# Nanobody mutations against the HTH domain of transcription factor E

The target is the HTH TFE/IIEalpha-type domain of transcription factor E from Saccharolobus solfataricus.

Target sequence: AEDLFINLAKSLLGDDVIDVLRILLDKGTEMTDEEIANQLNIKVNDVRKKLNLLEEQGFVSYRKTRDKDSGWFIYYWKPNIDQIN

Starting nanobody, numbered sequentially along the chain: EVQLVESGGGVVQPGRSLRLSCAASGFTISSYYTHWVRQAPGKGLEWIGNIAIGGNTEYNPSLKSLVTISRDDSTNTLYLQMNSLRAEDTAIYYCARDSFNFGYPYRGDDDYWGKGTLVTVSS

Backbone model:
């Protein structure tokens, strides 16, 4: 199932987004953009660009919560593995 | 070149109001979410609020009654109105561009932030 999911993402969006998608699949739990960037050793805005592309095509989704101390929204990303058709 | 320059900070007495400005250059301010953020001495960054591309505002619930964000598209300028200032509002105030319109700026080196303007609330 993961191989088909990844191959579909490659076919639609190219190879550049796959490092983000693999990290989300390997994690098994949701991740923030900062966590993904740290693991890939790339800039957060590069991760955000890839997440936007993936989200637009339905490969990932997010939930958001507000950090009570800072007031920031925190976005937690996950792969939509159960939505393969 | 993308730049954001805050102004309007200074020393004010408690209970007074203050309006800060953020002059944007190198981009059209109405094309991005833009944010106000502050950092009190010895504290972390605190999000104040944003204004969306369409002009809708969103605020940190703890500050919502004290602040108003507005934008003047003709001068490419973002504003923060603060009312009933208290000593705890002493901070460096920043504006920031949300480069990918996620509705929050990244806290780090990848988004555009001003250098800040200091507000000191003191009797």
């Amino acid at each position: 199932a993961e191989d088909l999911f990844i191959n579909l993402a490659k076919s639609l969006l190219g190879d550049d987004v796959i490092d983000v998608l693999r990290i989300l699949l390997d994690k098994g739990t949701e991740m923030t953009d900062e966590e993904i960037a740290n693991q890939l050793n790339i800039k957060v805005n590069d991760v955000r660009k890839k997440l936007n592309l993936l989200e637009e095509q339905g490969f990932v989704s997010y939930r958001k919560t507000r950090d009570k101390d800072s007031g920031w929204f925190i976005y937690y990303w996950k792969p939509n593995i159960d939505q393969i058709n | 070149e993308v730049q954001l320059v805050e102004s309007g900070g200074g020393v004010v007495q408690p209970g007074r109001s203050l309006r800060l400005s953020c002059a944007a250059s190198g981009f059209t301010i109405s094309s991005y979410y833009t944010h106000w953020v502050r950092q009190a001495p010895g504290k972390g960054l605190e999000w104040i609020g944003n204004i969306a591309i369409g002009g809708n505002t969103e605020y940190n619930p703890s500050l919502k009654s004290l602040v108003t964000i507005s934008r003047d598209d003709s001068t490419n300028t973002l504003y923060l109105q603060m009312n009933s200032l208290r000593a705890e509002d002493t901070a460096i105030y920043y504006c920031a561009r949300d480069s990918f319109n996620f509705g929050y700026p990244y806290r780090g080196d990848d988004d555009y932030w001003g250098k800040g303007t200091l507000v000191t609330v003191s009797s």

Nothing here was measured experimentally; the structures and binding effects are all computational predictions.

## CDR3 and target Trp72

The first mutant, P105I/D110L in the nanobody's CDR3, ranks far higher than the starting design. The starting nanobody cannot be placed on the target with confidence, so there are no old contacts to compare. In the mutant, Ile105 lies against target Trp72 and Phe73, and its backbone hydrogen-bonds to that of Phe73, which sits in a strand. Binder Leu110 also rests on target Trp72.

Aliphatic side chains are plausible partners for a large indole ring, and replacing proline frees a backbone NH for pairing with a strand. Since the mutations arrive together, neither can take the credit alone. Both are kept, and this design becomes the incumbent, the best so far and the parent of the next mutant.

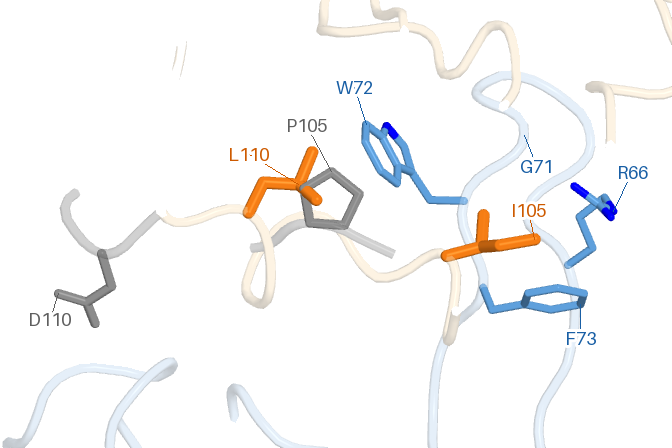
P105I/D110L near target Arg66, Gly71, Trp72 and Phe73, with the old binder laid onto the new pose, old side chains in gray, new ones in orange and target residues in blue. Dashes in these pictures mark polar contacts in a single prediction; the text follows the consensus of the predictions, so the two can differ.

## Binder positions 99 and 100 and the target helix

F100Q is disfavored by the calculation. Binder Phe100 lies across Arg48, Lys49 and Asn52 on a target helix, whereas glutamine makes just a hydrogen bond to Asn52. Arginine and lysine have long hydrocarbon stems beneath their charges, and covering these with a ring seems to be worth more than the new polar bond.

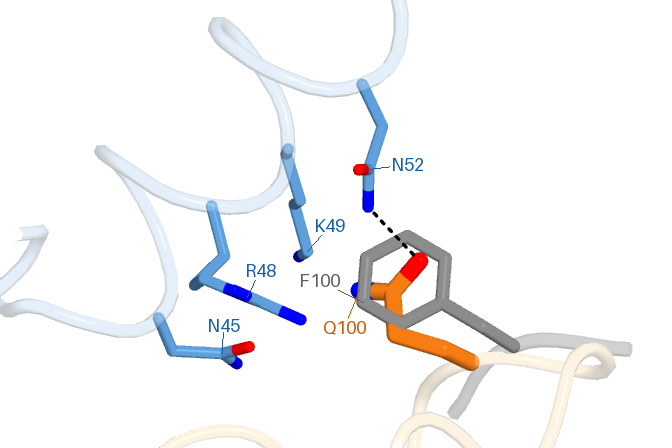
F100Q beside target Asn45, Arg48, Lys49 and Asn52.

Next door, S99N ranks lower than the incumbent. Serine and asparagine both only graze target Asn45, and the differences appear elsewhere. Binder Phe100 picks up target Asn45 and binder Phe102 reaches target Asn52 and Glu56, while the backbone of binder Tyr104 loses its hydrogen bond to target Tyr75. The loop apparently shifts, but these mixed changes do not clearly explain the result.

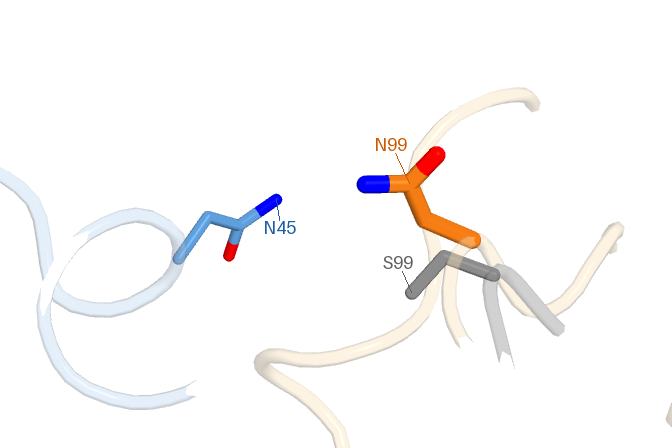
S99N shown with target Asn45.

The calculation disfavors F100G. Without the ring, binder position 100 gives up target Arg48, Lys49 and Asn52 and has no lasting contact. The effects spread along CDR3: Asp109 loses its salt bridge to target Arg48, Tyr104 loses its backbone bond to target Tyr75, and Tyr106 moves its hydrogen bond from target Glu34 to Asp33. The ring may therefore help position the loop as well as cover the helix.

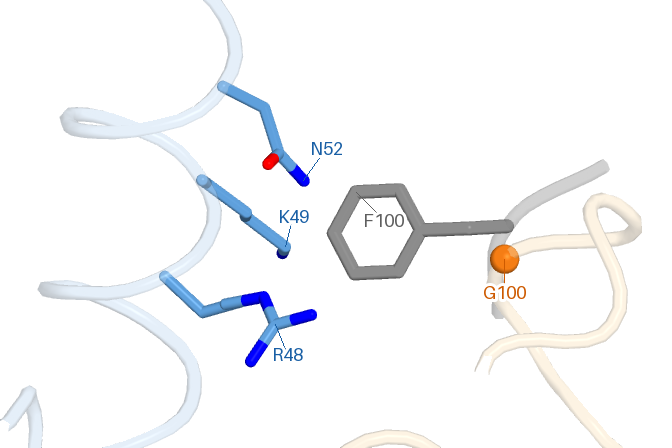
F100G with target Arg48, Lys49 and Asn52.

## CDR3 between the target's helix and strand

Y106I/G108S ranks about level with the incumbent and is not adopted. Binder Tyr106 touches target Asp33, Glu34, Val44, Arg48 and Tyr75 and hydrogen-bonds to Glu34; isoleucine keeps only Arg48 and Tyr75. Binder Gly108 has a backbone hydrogen bond to target Asn45, while serine merely brushes Asp33, Val44 and Asn45. Much of the tyrosine's reach may be dispensable, although one mutation could be offsetting the other.

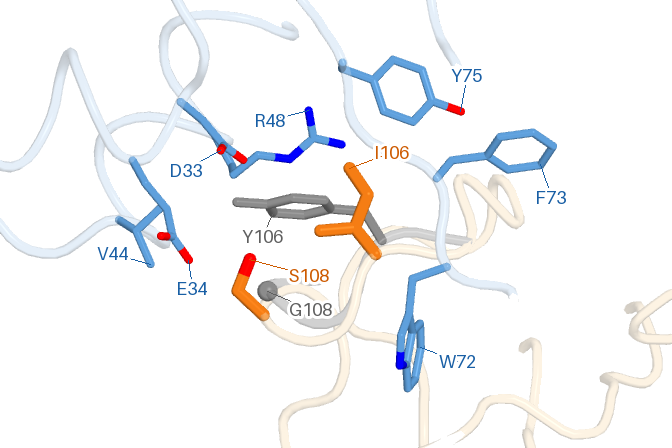
Y106I/G108S among target Asp33, Glu34, Val44, Arg48, Trp72, Phe73 and Tyr75.

I105P/D109E is strongly disfavored. In the incumbent, Ile105 sits on target Trp72 and Phe73 and Asp109 forms the salt bridge to target Arg48, but the mutant has no reliable predicted placement. Proline constrains the backbone, and glutamate carries the same charge one methylene farther out. Either could disturb the fit, and this pair does not separate them.

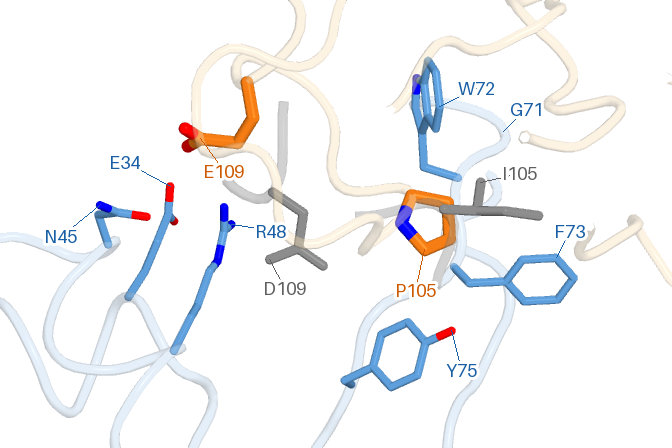
I105P/D109E with target Glu34, Asn45, Arg48, Gly71, Trp72, Phe73 and Tyr75.

With Y106S/R107W, the design ranks far lower. Binder Tyr106 had its broad patch, including target Arg48 and Tyr75, and binder Arg107 leaned on target Trp72. The new complex is too uncertain for its contacts to be read. Serine may offer too little nonpolar surface, tryptophan may be too bulky beside the target's indole, or both.

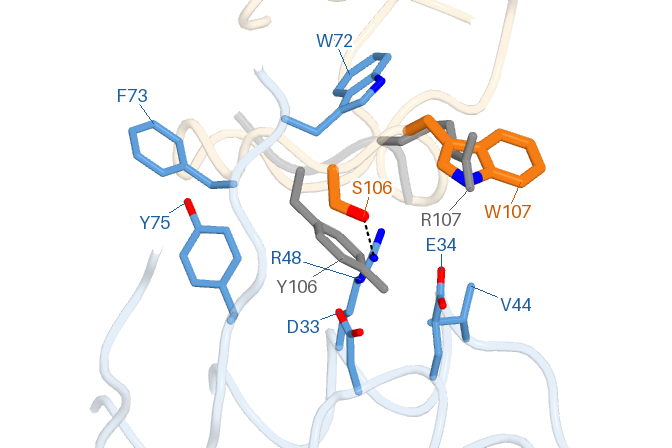
Y106S/R107W with target Asp33, Glu34, Val44, Arg48, Trp72, Phe73 and Tyr75.

I105P/Y106I falls far below the incumbent. The original pair covers target residues from Trp72 and Phe73 across to Glu34, and after the change no dependable binding mode emerges. Isoleucine at binder position 106 was tolerated alongside G108S, so suspicion falls on the proline or on the combination.

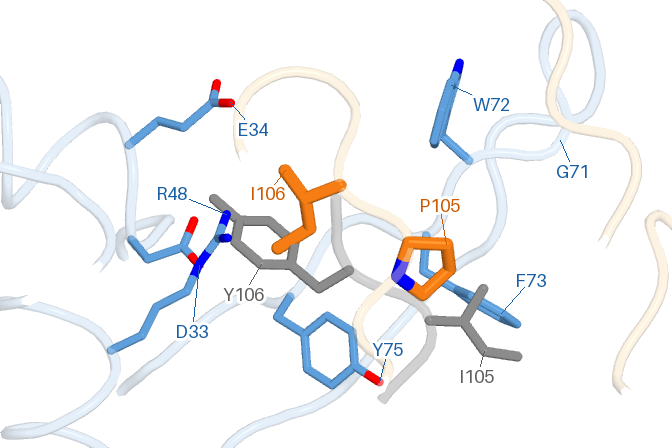
I105P/Y106I with target Asp33, Glu34, Arg48, Gly71, Trp72, Phe73 and Tyr75.

The single mutation G108E is heavily disfavored by the calculation. Glycine bonded through its backbone to target Asn45, whereas with glutamate the nanobody cannot be confidently positioned at all. Target Asp33 and Glu34 are close to this part of the loop, making charge repulsion a reasonable guess. Losing glycine's backbone freedom could add to the cost.

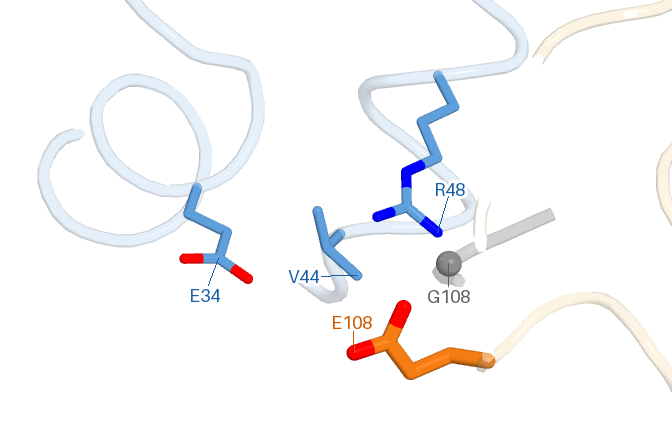
G108E near target Glu34, Val44 and Arg48.

F100N/I105P ranks lower. Binder Asn100 holds none of the helix contacts that phenylalanine made. Binder Pro105, however, keeps the packing on target Trp72 and Phe73 and a backbone bond to Phe73, so proline does not always abolish this arrangement.

Elsewhere, binder Tyr104 trades its backbone bond to target Tyr75 for contacts with Lys64 and Phe73. In the nanobody framework, Glu46 and Pro61 come away from target Ser70 and Arg66, respectively. The missing ring is a likely contributor, given the earlier mutants at position 100, but its share is not isolated.

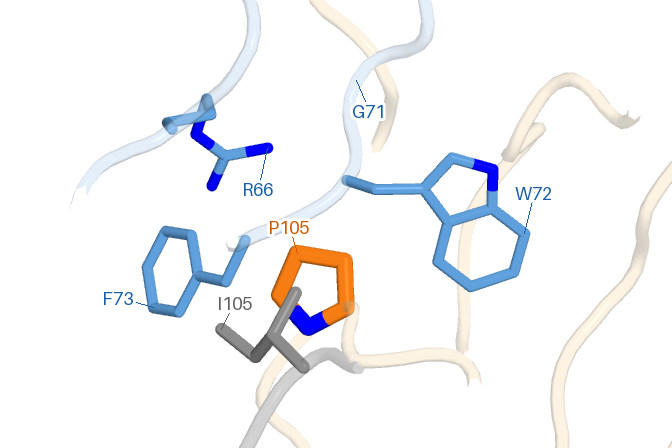
The I105P mutation of F100N/I105P, with target Arg66, Gly71, Trp72 and Phe73.

The calculation puts I105D far lower than the incumbent. Isoleucine's contacts with target Trp72 and Phe73 give way to a complex with no trustworthy geometry. A carboxylate is costly to strip of water, and these aromatic rings offer no countercharge, which probably makes aspartate a poor fit.

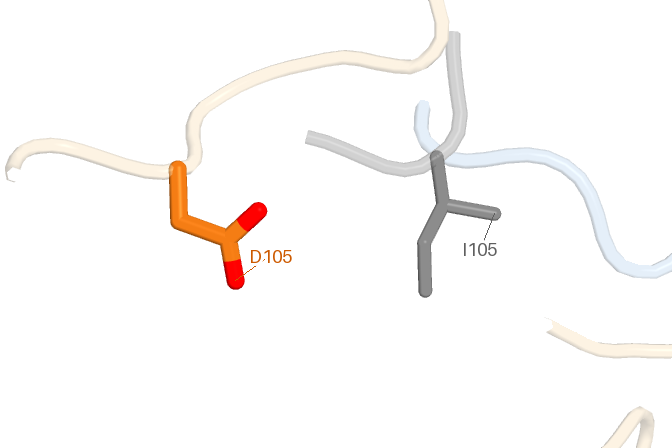
I105D with the old binder laid onto the new pose and no target residues drawn.

G108W is disfavored. Tryptophan retains the backbone bond to target Asn45, adds packing against target Glu34 and Val44, and hydrogen-bonds to Glu34. Some of that comes at the expense of binder Tyr106, which loses target Val44 and switches its hydrogen bond from Glu34 to Asp33. The two large rings may be competing for one patch, so the added contacts need not be a net gain.

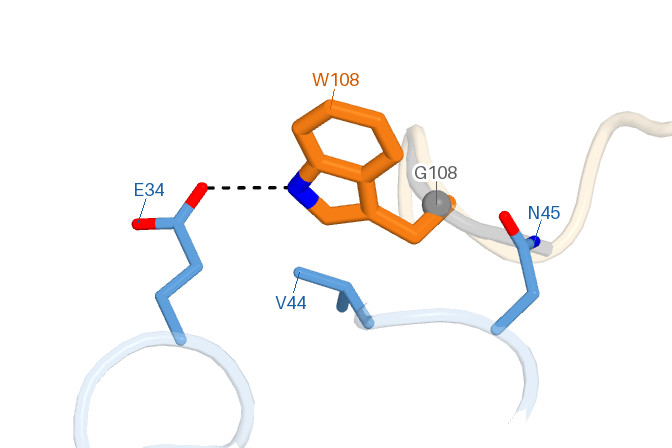
G108W beside target Glu34, Val44 and Asn45.

## Binder positions 105 to 108 around target Trp72 and Tyr75

R107P ranks slightly higher and joins P105I/D110L in the incumbent. Proline rests on target Trp72 as arginine did, so that contact needs no positive charge. The backbone hydrogen bond to target Tyr75 passes from binder Tyr104 to Ile105, while binder Phe102 gains target Asn52 and binder Tyr104 gains target Tyr62. Proline may steady a useful loop shape, though the effect is small.

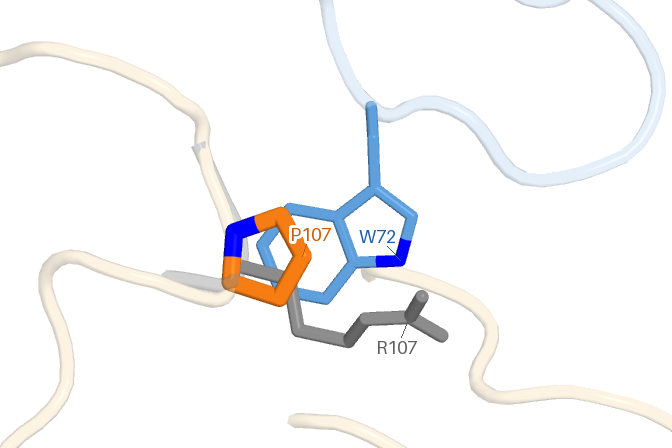
R107P next to target Trp72.

Y106N probably ranks lower, and the incumbent stays. Asparagine still touches target Arg48 and Tyr75 and hydrogen-bonds to Asp33, but lacks tyrosine's reach to Glu34 and Val44. Binder Phe100 loses target Arg48, and binder Gly108 loses its bond to target Asn45. New contacts from binder Leu45, Asn60 and Phe102, to target Trp72, Ser70 and Glu56 respectively, do not appear to make up the difference.

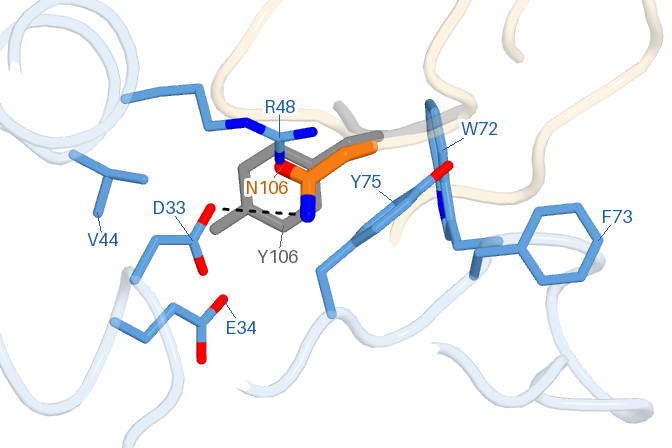
Y106N among target Asp33, Glu34, Val44, Arg48, Trp72, Phe73 and Tyr75.

At the same position, Y106V is favored by the calculation and is carried forward. Valine keeps target Arg48 and Tyr75 and gives up Asp33, Glu34 and Val44. Its CDR3 neighbors resettle on the helix: Phe100 moves from target Arg48 to Asn45, Phe102 gains target Lys49, and Tyr104 moves from target Tyr62 to Arg48.

Asparagine touches the same two core residues, so shrinking the side chain is unlikely to be the whole explanation. Valine is nonpolar and beta-branched, which may suit both this contact and an extended backbone. The similar isoleucine only broke even, but it was paired with G108S in an earlier background.

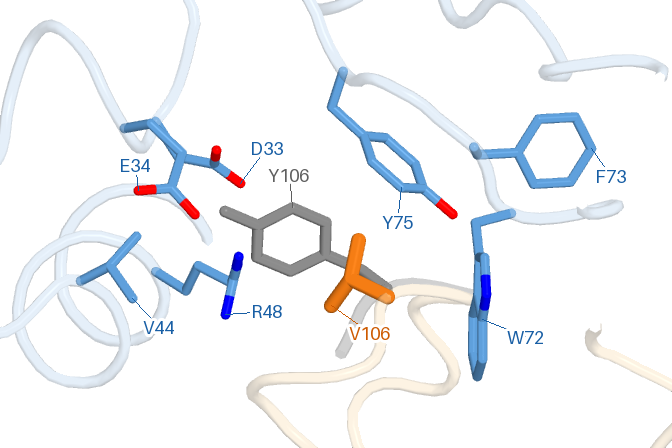
Y106V among target Asp33, Glu34, Val44, Arg48, Trp72, Phe73 and Tyr75.

P107V leaves the ranking essentially unchanged, so proline stays. Valine takes over the contact with target Trp72. Hydrogen bonds appear from binder Ser99 to target Asn45 and from the binder's Tyr104 backbone to target Tyr75, while binder Phe100 and Phe102 lose some packing on the helix. These changes may cancel, and proline's ring is evidently not required here.

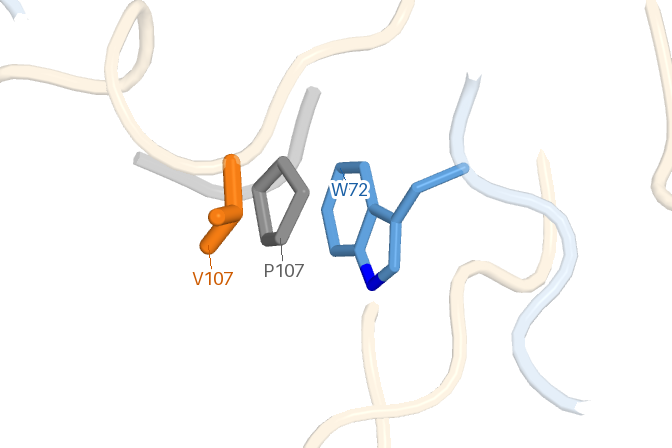
P107V next to target Trp72.

The calculation has no real preference between I105N/G108W and the incumbent, which is retained. Binder Asn105 keeps the packing and backbone bond with target Phe73 but loses Trp72 and the bond to Tyr75. Binder Trp108 preserves the backbone bond to target Asn45 and adds packing on Glu34, Val44 and Arg48. The backbone of binder Tyr104 now bonds to target Tyr75, and the loop's aromatic residues reshuffle along the helix.

G108W alone was disfavored when binder position 106 held tyrosine. Valine may leave it more room, letting it offset a loss at 105, but neither mutation is tested separately in this background.

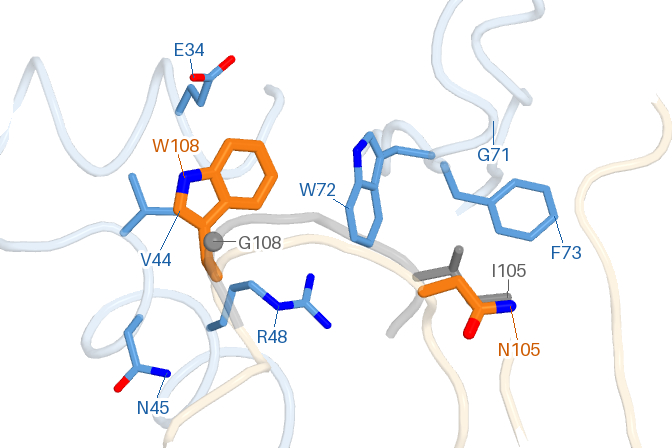
I105N/G108W with target Glu34, Val44, Asn45, Arg48, Gly71, Trp72 and Phe73.

## Binder position 100 beside target Asn45 and Lys49

F100Q, now made in the loop carrying Val106 and Pro107, ranks lower. Here phenylalanine lies against target Asn45 and Lys49. Glutamine keeps the Lys49 contact and hydrogen-bonds to the backbone of Asn45. In both backgrounds, then, a flexible amide with a hydrogen bond seems a poor exchange for a broad, rigid ring.

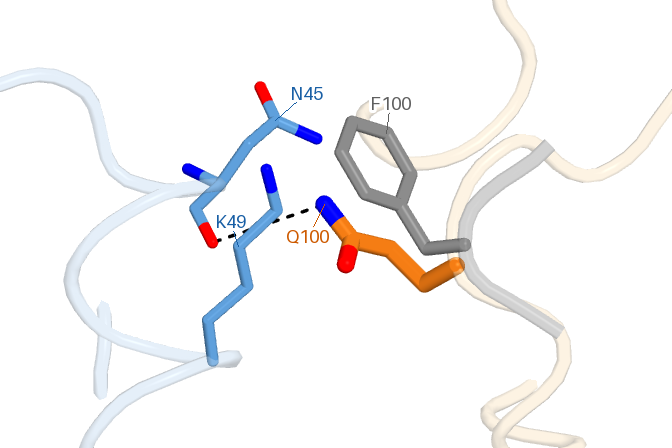
F100Q beside target Asn45 and Lys49.

F100Y ranks higher and becomes the incumbent. Tyrosine covers target Asn45 and Lys49 just as phenylalanine does, with no new hydrogen bond, so the contacts do not explain the gain. One possibility is that the hydroxyl suits these polar surroundings while the ring preserves the packing.

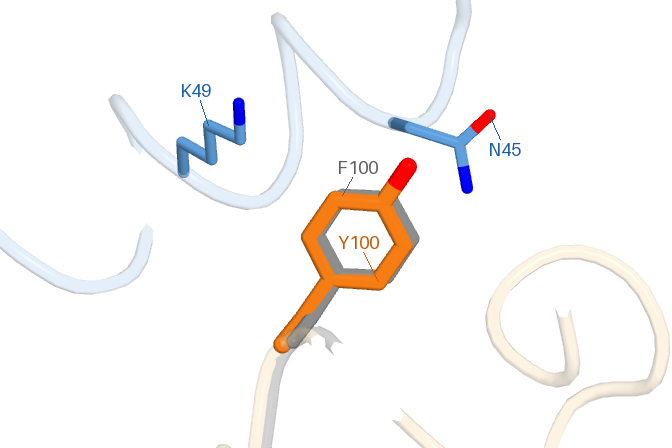
F100Y beside target Asn45 and Lys49.

## The whole interface

The best design overall carries F100Y/P105I/Y106V/R107P/D110L. It ranks far higher than the starting nanobody, and its interface is predicted with confidence.

Final sequence: EVQLVESGGGVVQPGRSLRLSCAASGFTISSYYTHWVRQAPGKGLEWIGNIAIGGNTEYNPSLKSLVTISRDDSTNTLYLQMNSLRAEDTAIYYCARDSYNFGYIVPGDLDYWGKGTLVTVSS

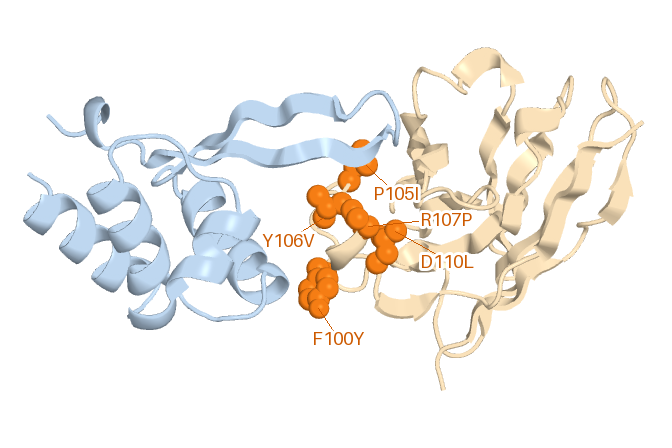
The whole final complex, with the target in pale blue, the binder in pale orange and the side chains that differ from the start as orange spheres.

The predictions favor a binder that surrounds target Trp72 with nonpolar side chains. CDR3 supplies Ile105, Pro107 and Leu110, and the framework adds Val37 and Trp47. Backbone hydrogen bonds align this region, running from binder Ile105 to target Phe73 and Tyr75, from binder Leu45 to target Trp72, and from binder Trp47 to target Ser70. Nearby, binder Glu58 forms a salt bridge with target Arg66.

On the target helix, the calculation prefers aromatic cover despite the polar surface, provided by binder Tyr100, Phe102 and Tyr104. Position 100 does best with a ring, tyrosine ahead of phenylalanine. Compact, nonpolar valine is preferred at binder position 106, against target Arg48 and Tyr75, and either proline or valine serves at 107. Binder Gly108 and Asp109 hydrogen-bond to target Asn45, and Asp109 also pairs with target Arg48.

The binder changes to avoid, on these predictions, are above all aspartate at 105 and glutamate at 108, followed by loss of the ring at 100, asparagine at 99, and tryptophan at 108 while 106 is still tyrosine. Every combination that restores proline at 105 is disfavored, as is Y106S/R107W. Extra hydrogen bonds are a poor guide on this surface, where the calculation generally prefers to keep well-placed aromatic and aliphatic packing.